# Editing a minibinder against a DUF1462 family protein

The starting design is a 79-residue minibinder that rests three helices against a DUF1462 family protein from Ignavibacteria. All structures and binding effects described here are computed predictions, not measurements.

Target sequence: MQSKIKLQIFGMPIAACDENKTWRAASNMVFRKITDKFGSIVECEYIELYSPESFSHSEVMKLLKENNEKPPYIFINNELVKSNGKLSERVIITEIEKVFLINTKGNT

Starting design: SKPIIRIILKIIIKILRKRIARLRKILIARLQKEAEEQGLDPLQFAKNSLSEEEQKIINSMMDLHQLAKKIKKYLKKNQ

Structure prediction before any mutation:
């Protein structure tokens, strides 16, 4: 049985005249590319920062309260991978590949 | 008395959630204004520091969320 990889993006809830330039739209485009590359083993989720759902994530509440790691946040398997920056497809792919590498070495 | 208490607690949860939603609208409006003043689109805007007022709003939302969560847990445990 193969383990799922969970990718979560907590994006900034800021509107734009061009809806395609929002964190939600950009994240959904990245999710499509991640799914095309890795298949359904990677489960992708967009959570709007400062929503009630975002506050249900204790790790996000801790980050917001401590205010050391600035939003937006990207998590893989419940671990913070990136904070305070531009959405980077390459960074996300690299971090997912690190998880696959660790899982492959552990199984070998 | 337990049915009445449960109804009151459910109403309190709804009030807390409405207050969180109002605070969220205020926070988002402030962040939207800051992004516009910096001439940044949403993807370029990252928050390096929150004002004291913004941090107060975030802390209040989290405190209210935690209170609502505790009440929901009580209702689930004491059905």

Binder helix 1 lies along the target loops carrying P13 and Y50. Helix 2 meets target I14 and W23, and helix 3 covers target F55 and L64. Below, edited residues always belong to the binder and their contact partners to the target. The baseline is the best design so far.

## Trial 1: R24->F, A35->Y, L43->M

What do aromatic rings in helix 1 and methionine in helix 2 bring?

Prediction: This variant is predicted to bind more weakly, so the baseline stays. F24 reaches target P13 but cannot make arginine's salt bridge to E48 or hydrogen bond to the Y50 backbone. M43 lets go of K21, T22 and W23. These losses probably outweigh Y35's new packing against I14.

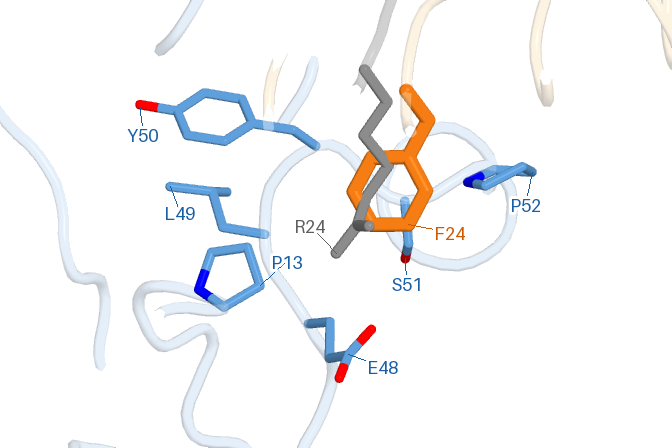
R24->F near target E48 and Y50, with the old side chain gray, the new one orange and target residues blue. Each close-up shows one of several predicted models, with close polar atoms joined by dashes; some don't hold up in repeat predictions, and the text doesn't count them.

## Trial 2: L27->M, P42->Y, L43->G

How does helix 2 take tyrosine and glycine, with methionine in helix 1?

Prediction: The design is predicted to bind far more weakly and is dropped. Y42 loses the backbone hydrogen bond to target W23, and glycine, lacking a side chain, gives up leucine's packing. M27 still rests on Y50, so suspicion falls on helix 2.

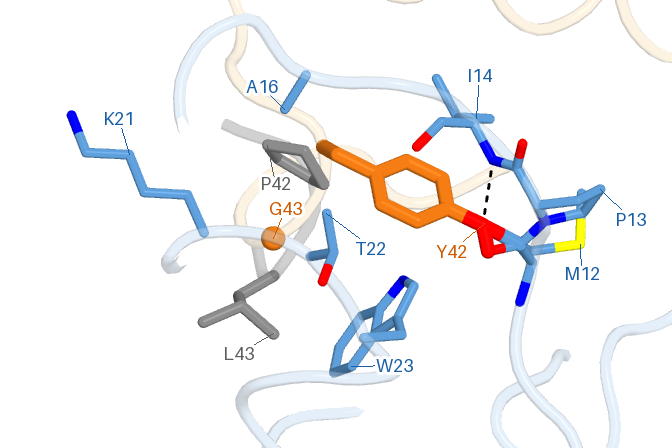
P42->Y and L43->G beside target I14, K21 and W23.

## Trial 3: Q44->R, K47->E, M62->F

What if helix 2 changes charges while helix 3 gains a ring?

Prediction: Far weaker binding is predicted, and the baseline stands. Flexible M62 touches target F55, M61, L64 and K65, whereas the stiffer F62 keeps only M61 and K65. Positions 44 and 47 make little contact, suggesting a poorly fitting ring, though charge may contribute.

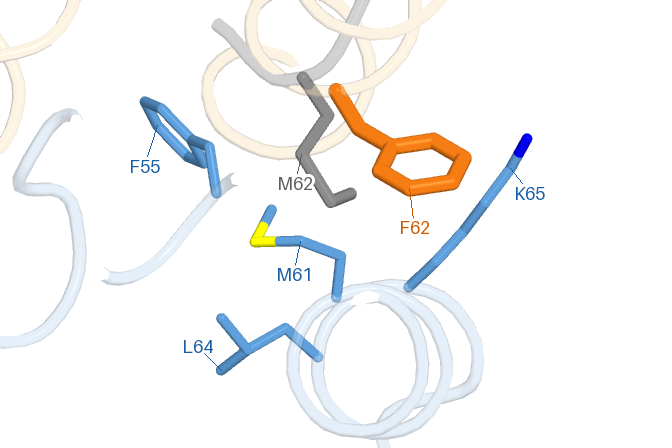
M62->F among target F55, M61, L64 and K65.

## Trial 4: P42->A, A46->N, H65->F

Do alanine and asparagine suit helix 2, alongside phenylalanine in helix 3?

Prediction: The variant is predicted to bind more tightly and becomes the baseline. Where A46 hardly reaches the target, N46 touches W23 and hydrogen-bonds to N84 and the P71 backbone. A42 preserves the backbone bond to W23. F65 trades a hydrogen bond for broader packing across P52, F55 and S56. No edit can be credited alone.

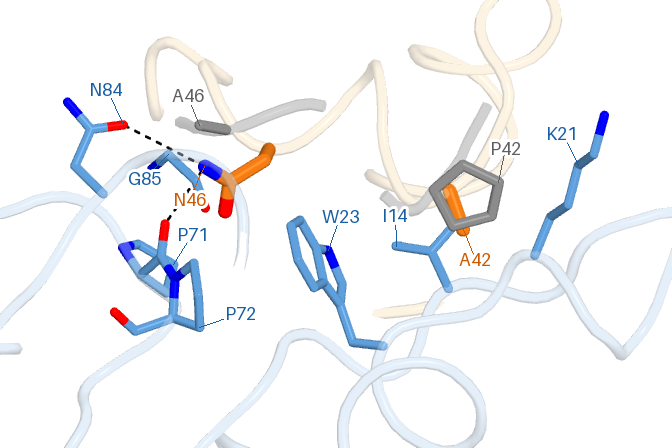
P42->A and A46->N near target W23, P71 and N84.

## Trial 5: F45->A, S49->E

What follows when helix 2 loses a ring and the next loop gains an acid?

Prediction: Tighter binding is predicted, and both edits carry forward. S49 has no steady partner, but E49 forms a salt bridge with target K70, a plausible source of the gain. Binder K47's backbone also bonds to K70. A45 still touches M12, so the ring seems dispensable.

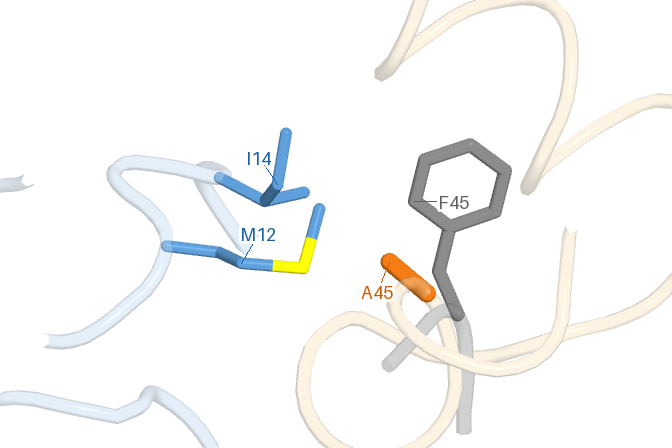
F45->A beside target M12 and I14.

## Trial 6: M61->V, F65->R

How does helix 3 respond to valine and arginine?

Prediction: The binder is predicted to bind far more weakly, so neither stays. Charged R65 keeps target F55 but loses P52 and S56, a patch that may prefer a flat ring. V61 retains F55. Farther away, binder R24 loses its salt bridge.

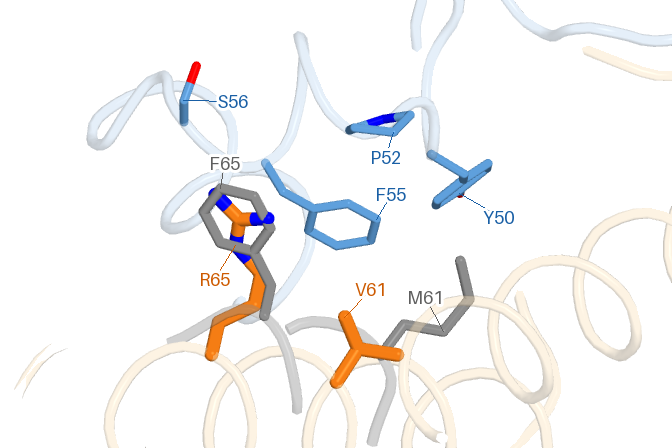
F65->R and M61->V near target P52, F55 and S56.

## Trial 7: I20->L, I28->V, L43->K

What comes of conservative swaps in helix 1 plus lysine in helix 2?

Prediction: This combination is predicted to bind more weakly and is set aside. Position 20 remains peripheral, and V28 still meets target P13. The likelier cause is K43, which loses leucine's packing against K21, T22 and W23.

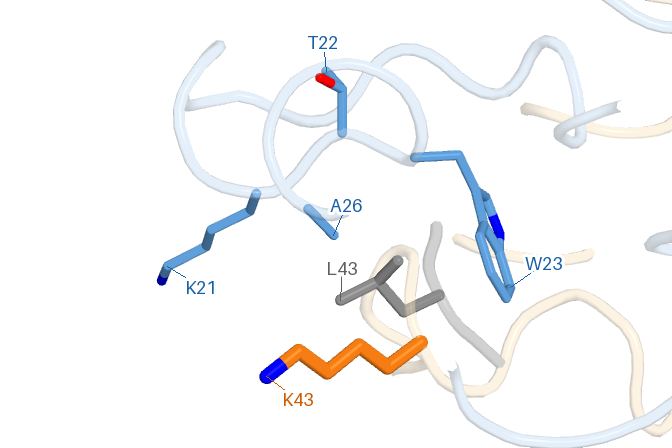
L43->K beside target K21, T22 and W23.

## Trial 8: K47->E, M61->Q, F65->H

What about reversing a charge in helix 2 and making helix 3 more polar?

Prediction: Weaker binding is expected, leaving the baseline unchanged. E47 keeps its backbone bond to target K70, and Q61 adds a hydrogen bond to the Y50 backbone. H65, however, touches only F55, again suggesting that phenylalanine's wider coverage matters.

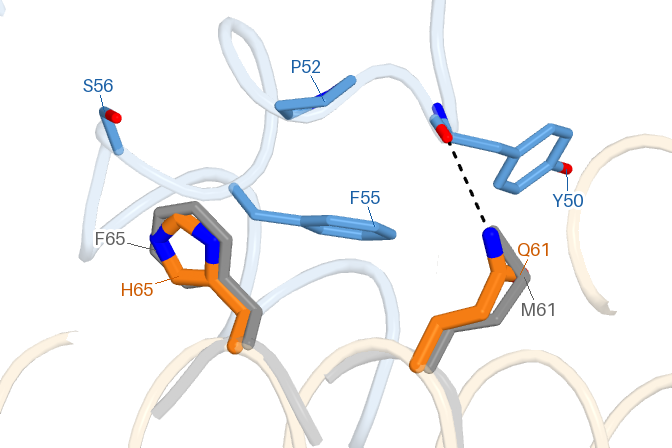
F65->H and M61->Q near target Y50, P52 and F55.

## Trial 9: Q32->L, K47->R, E49->R

How do leucine in helix 1 and arginines around the end of helix 2 fare?

Prediction: The design is predicted to bind far more weakly and is discarded. Leucine cannot reproduce Q32's hydrogen bond to the target A15 backbone. Both arginines lose their positions' bonds to K70, perhaps because like charges repel, and the binder shifts on the target.

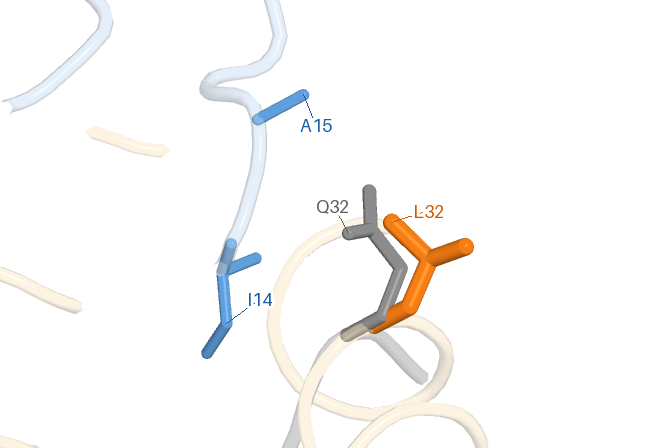
Q32->L beside target I14 and A15.

## Trial 10: I28->W, L43->F, N46->T

What happens with larger rings in helices 1 and 2, plus threonine?

Prediction: Computed binding is far weaker, so the baseline holds. T46 packs against target M12 and W23 but lacks asparagine's hydrogen bonds to P71 and N84. Both rings retain the earlier contacts, yet binder R24 loses its polar bonds. Added bulk apparently cannot replace these links.

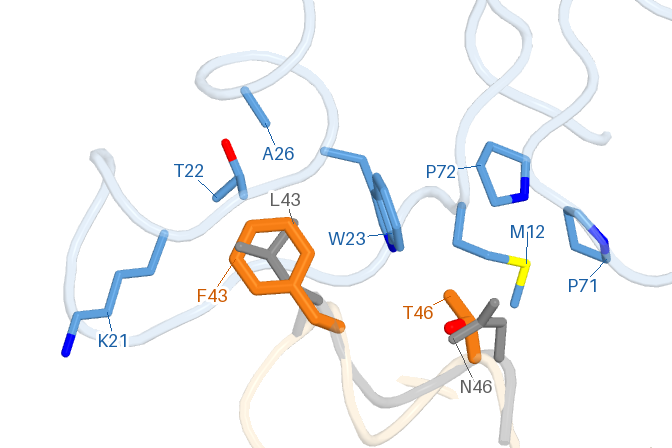
N46->T and L43->F near target M12, W23 and P71.

## Trial 11: Q32->S, M61->L, F65->V

What do shorter side chains in helices 1 and 3 do?

Prediction: The variant is predicted to bind far more weakly and is not kept. Serine may fall short of target A15, and valine may cover less of the F55 patch. The binder cannot be placed with confidence, however, so no new contacts explain the result.

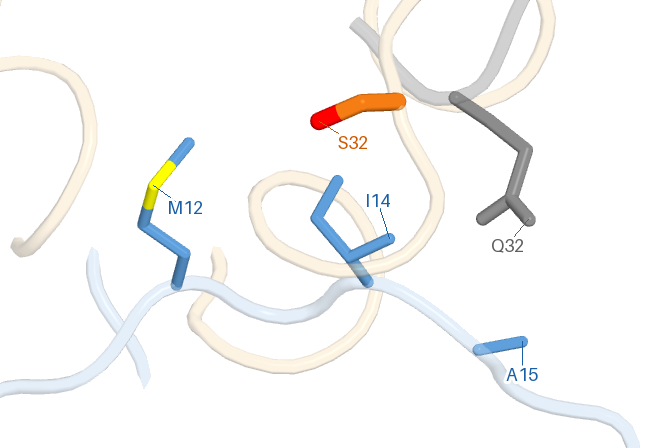
Q32->S near target I14 and A15, with the variant overlaid on the baseline's pose.

## Trial 12: A42->K, A45->V

What if these helix 2 alanines grow?

Prediction: Far weaker binding is predicted, so the alanines remain. A42 contacts target I14 and W23, and A45 touches M12, while neither replacement finds a steady partner. Neighbouring binder L43 also loses K21 and T22, suggesting that the helix no longer sits as closely.

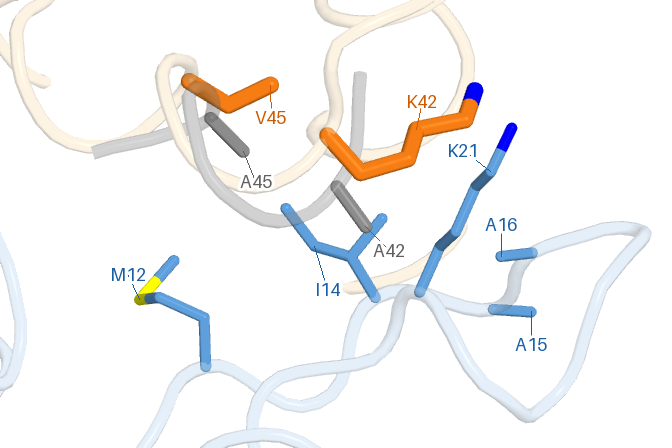
A42->K and A45->V near target M12, I14 and K21.

## Trial 13: A42->Q, Q55->L

How does adding glutamine to helix 2 and removing one from helix 3 play out?

Prediction: The design is predicted to bind more weakly and is passed over. Q42 reaches target A15 and A16 but abandons I14 and W23. L55 still touches N67, yet cannot hydrogen-bond to it or to the L64 backbone. Either edit could be responsible.

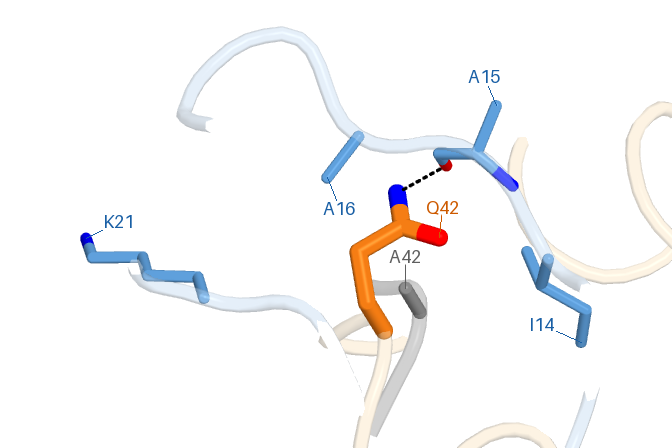
A42->Q beside target I14, A15 and A16.

## Trial 14: Q32->N, E49->A, I58->M

What results from a shorter amide in helix 1, alanine in the loop and methionine in helix 3?

Prediction: Binding is expected to be far weaker, and the baseline stays. N32 keeps the hydrogen bond to target A15, and M58 keeps Y50 and L64. The clearest loss is the salt bridge to K70, which points toward E49->A without isolating it.

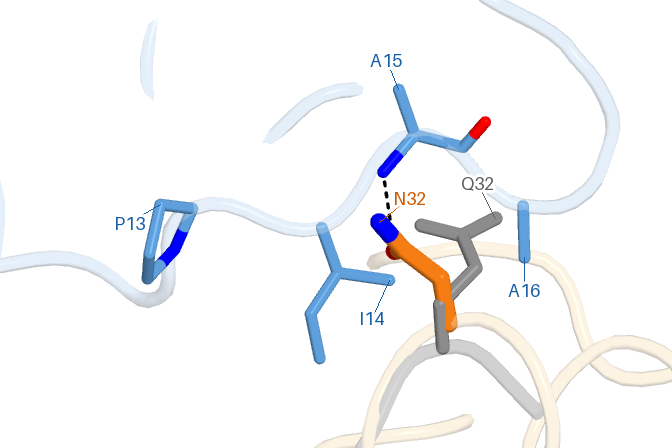
Q32->N beside target I14 and A15.

## Trial 15: L31->Q, A45->Q

Does glutamine suit these nonpolar sites in helices 1 and 2?

Prediction: This variant is predicted to bind far more weakly and is dropped. Q31 replaces packing against target Y50 with a hydrogen bond, while Q45 only grazes M12. The new bond may not repay the cost of taking polar groups out of water.

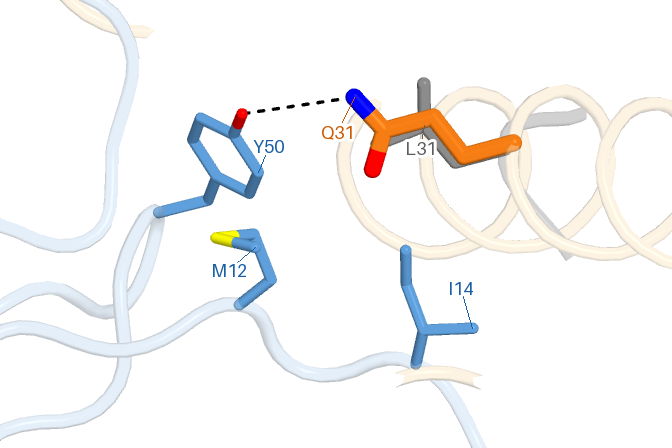
L31->Q near target M12, I14 and Y50.

## Trial 16: R24->K, L43->F

What if helix 1 swaps one positive residue for another while helix 2 gains a ring?

Prediction: Modelled binding is far weaker, so neither edit is kept. K24 preserves the salt bridge to target E48 but loses the Y50 backbone bond. The binder shifts, with F43 meeting M12 and I14 instead of K21, T22 and W23, possibly unseating helix 2.

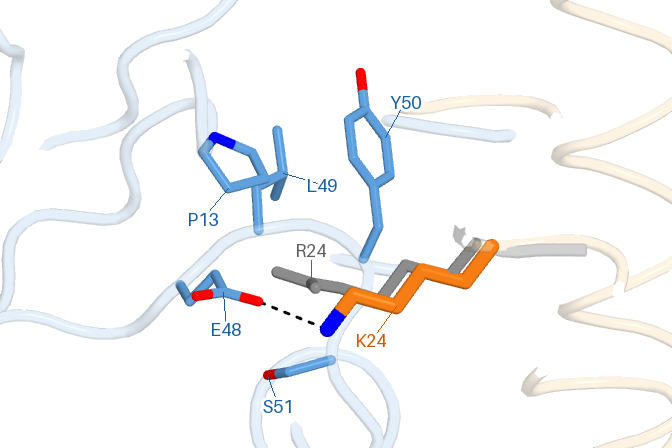
R24->K near target E48 and Y50.

## Trial 17: Q44->E, N48->L

How do an acid in helix 2 and leucine in the following loop fare?

Prediction: The design is predicted to bind more tightly and becomes the baseline. Position 44 has no steady partner before or after. L48 gains a hydrogen bond to target K70 through its backbone, and binder A45 picks up I14. The loop may settle differently, but the contacts do not explain why these side chains help.

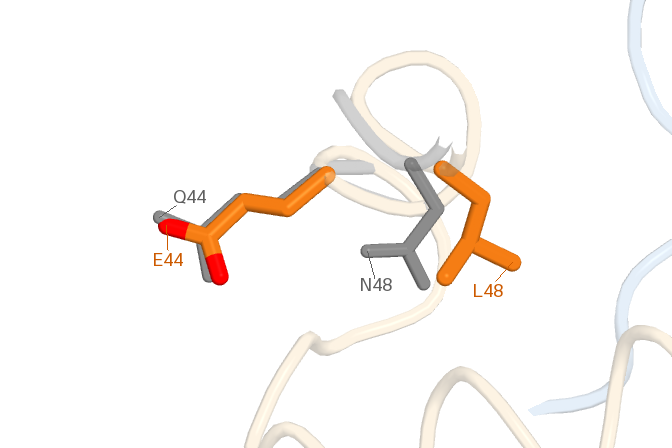
N48->L and Q44->E on the binder.

## Trial 18: I20->V, R24->F, Q32->N

What do valine, phenylalanine and asparagine do together in helix 1?

Prediction: Far weaker binding is predicted, and the baseline stands. V20 remains marginal, and N32 keeps its bond to target A15. F24 packs broadly but, as in trial 1, forfeits the polar bonds to E48 and Y50, the likeliest cost.

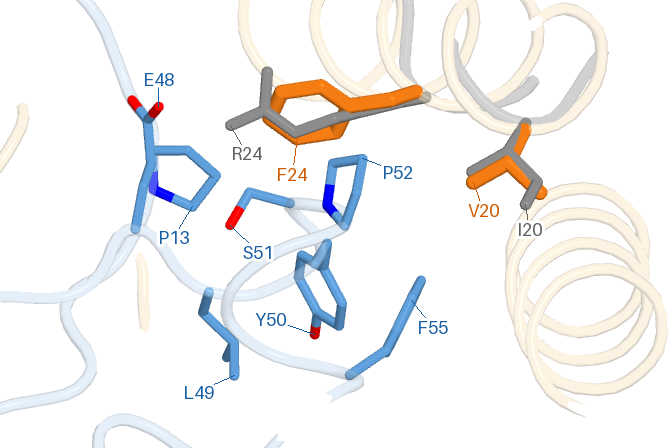
R24->F and I20->V near target E48, Y50 and P52.

## Trial 19: R24->K, Q32->E

What about pairing lysine with glutamate in helix 1?

Prediction: The variant is predicted to bind about as tightly as the baseline, which stays. K24 loses the target Y50 backbone bond but keeps the E48 salt bridge. E32 still bonds to A15 and adds I14. Unless E32 is compensating, lysine is tolerated, implicating L43->F in trial 16.

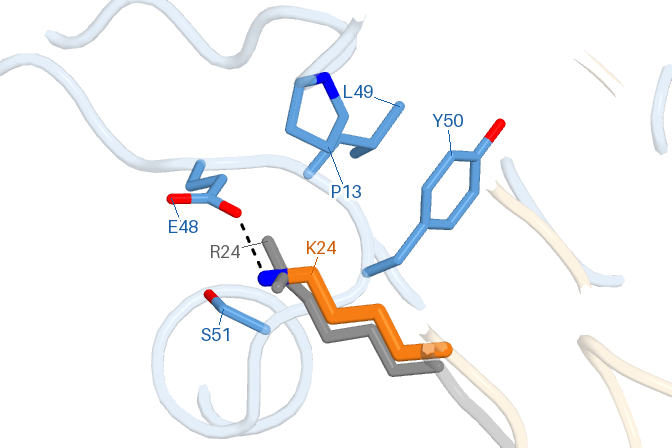
R24->K beside target E48, Y50 and S51.

## What this target wants from a binder

The best design comes from trial 17 and is predicted to bind far more tightly than the start, with a confidently modelled interface. It carries P42->A, Q44->E, F45->A, A46->N, N48->L, S49->E and H65->F.

Final design: SKPIIRIILKIIIKILRKRIARLRKILIARLQKEAEEQGLDALEANKLELSEEEQKIINSMMDLFQLAKKIKKYLKKNQ

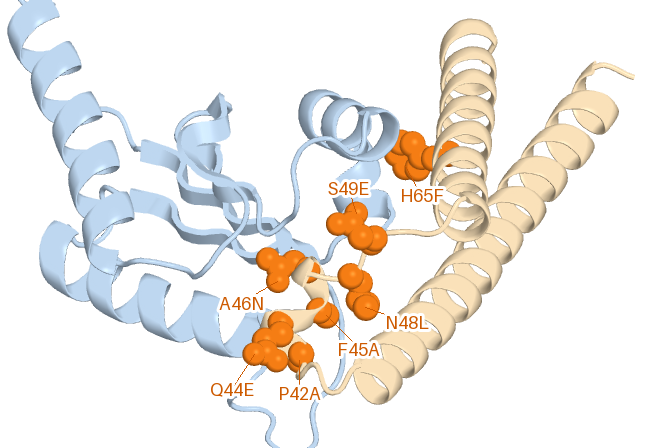
The final complex, with the target pale blue, the binder pale orange and side chains that differ from the start as orange spheres.

Because the edits come in groups, each position's preference is an inference. In helix 1, the predictions favor a positive charge at 24 for target E48, nonpolar side chains at 27, 28 and 31 near Y50 and P13, and a hydrogen-bonding group at 32 for A15.

In helix 2 and its loop, they favor alanines at 42 and 45, leucine at 43 against target W23, asparagine at 46 for P71 and N84, and an acid at 49 for K70, with binder E44 and L48 alongside. In helix 3, they favor glutamine at 55 for target L64 and N67, with flexible methionine at 62 and phenylalanine at 65 around target F55.

The predictions argue against removing either salt bridge, enlarging the two alanines, or placing polar residues at binder positions 31, 43 and 65.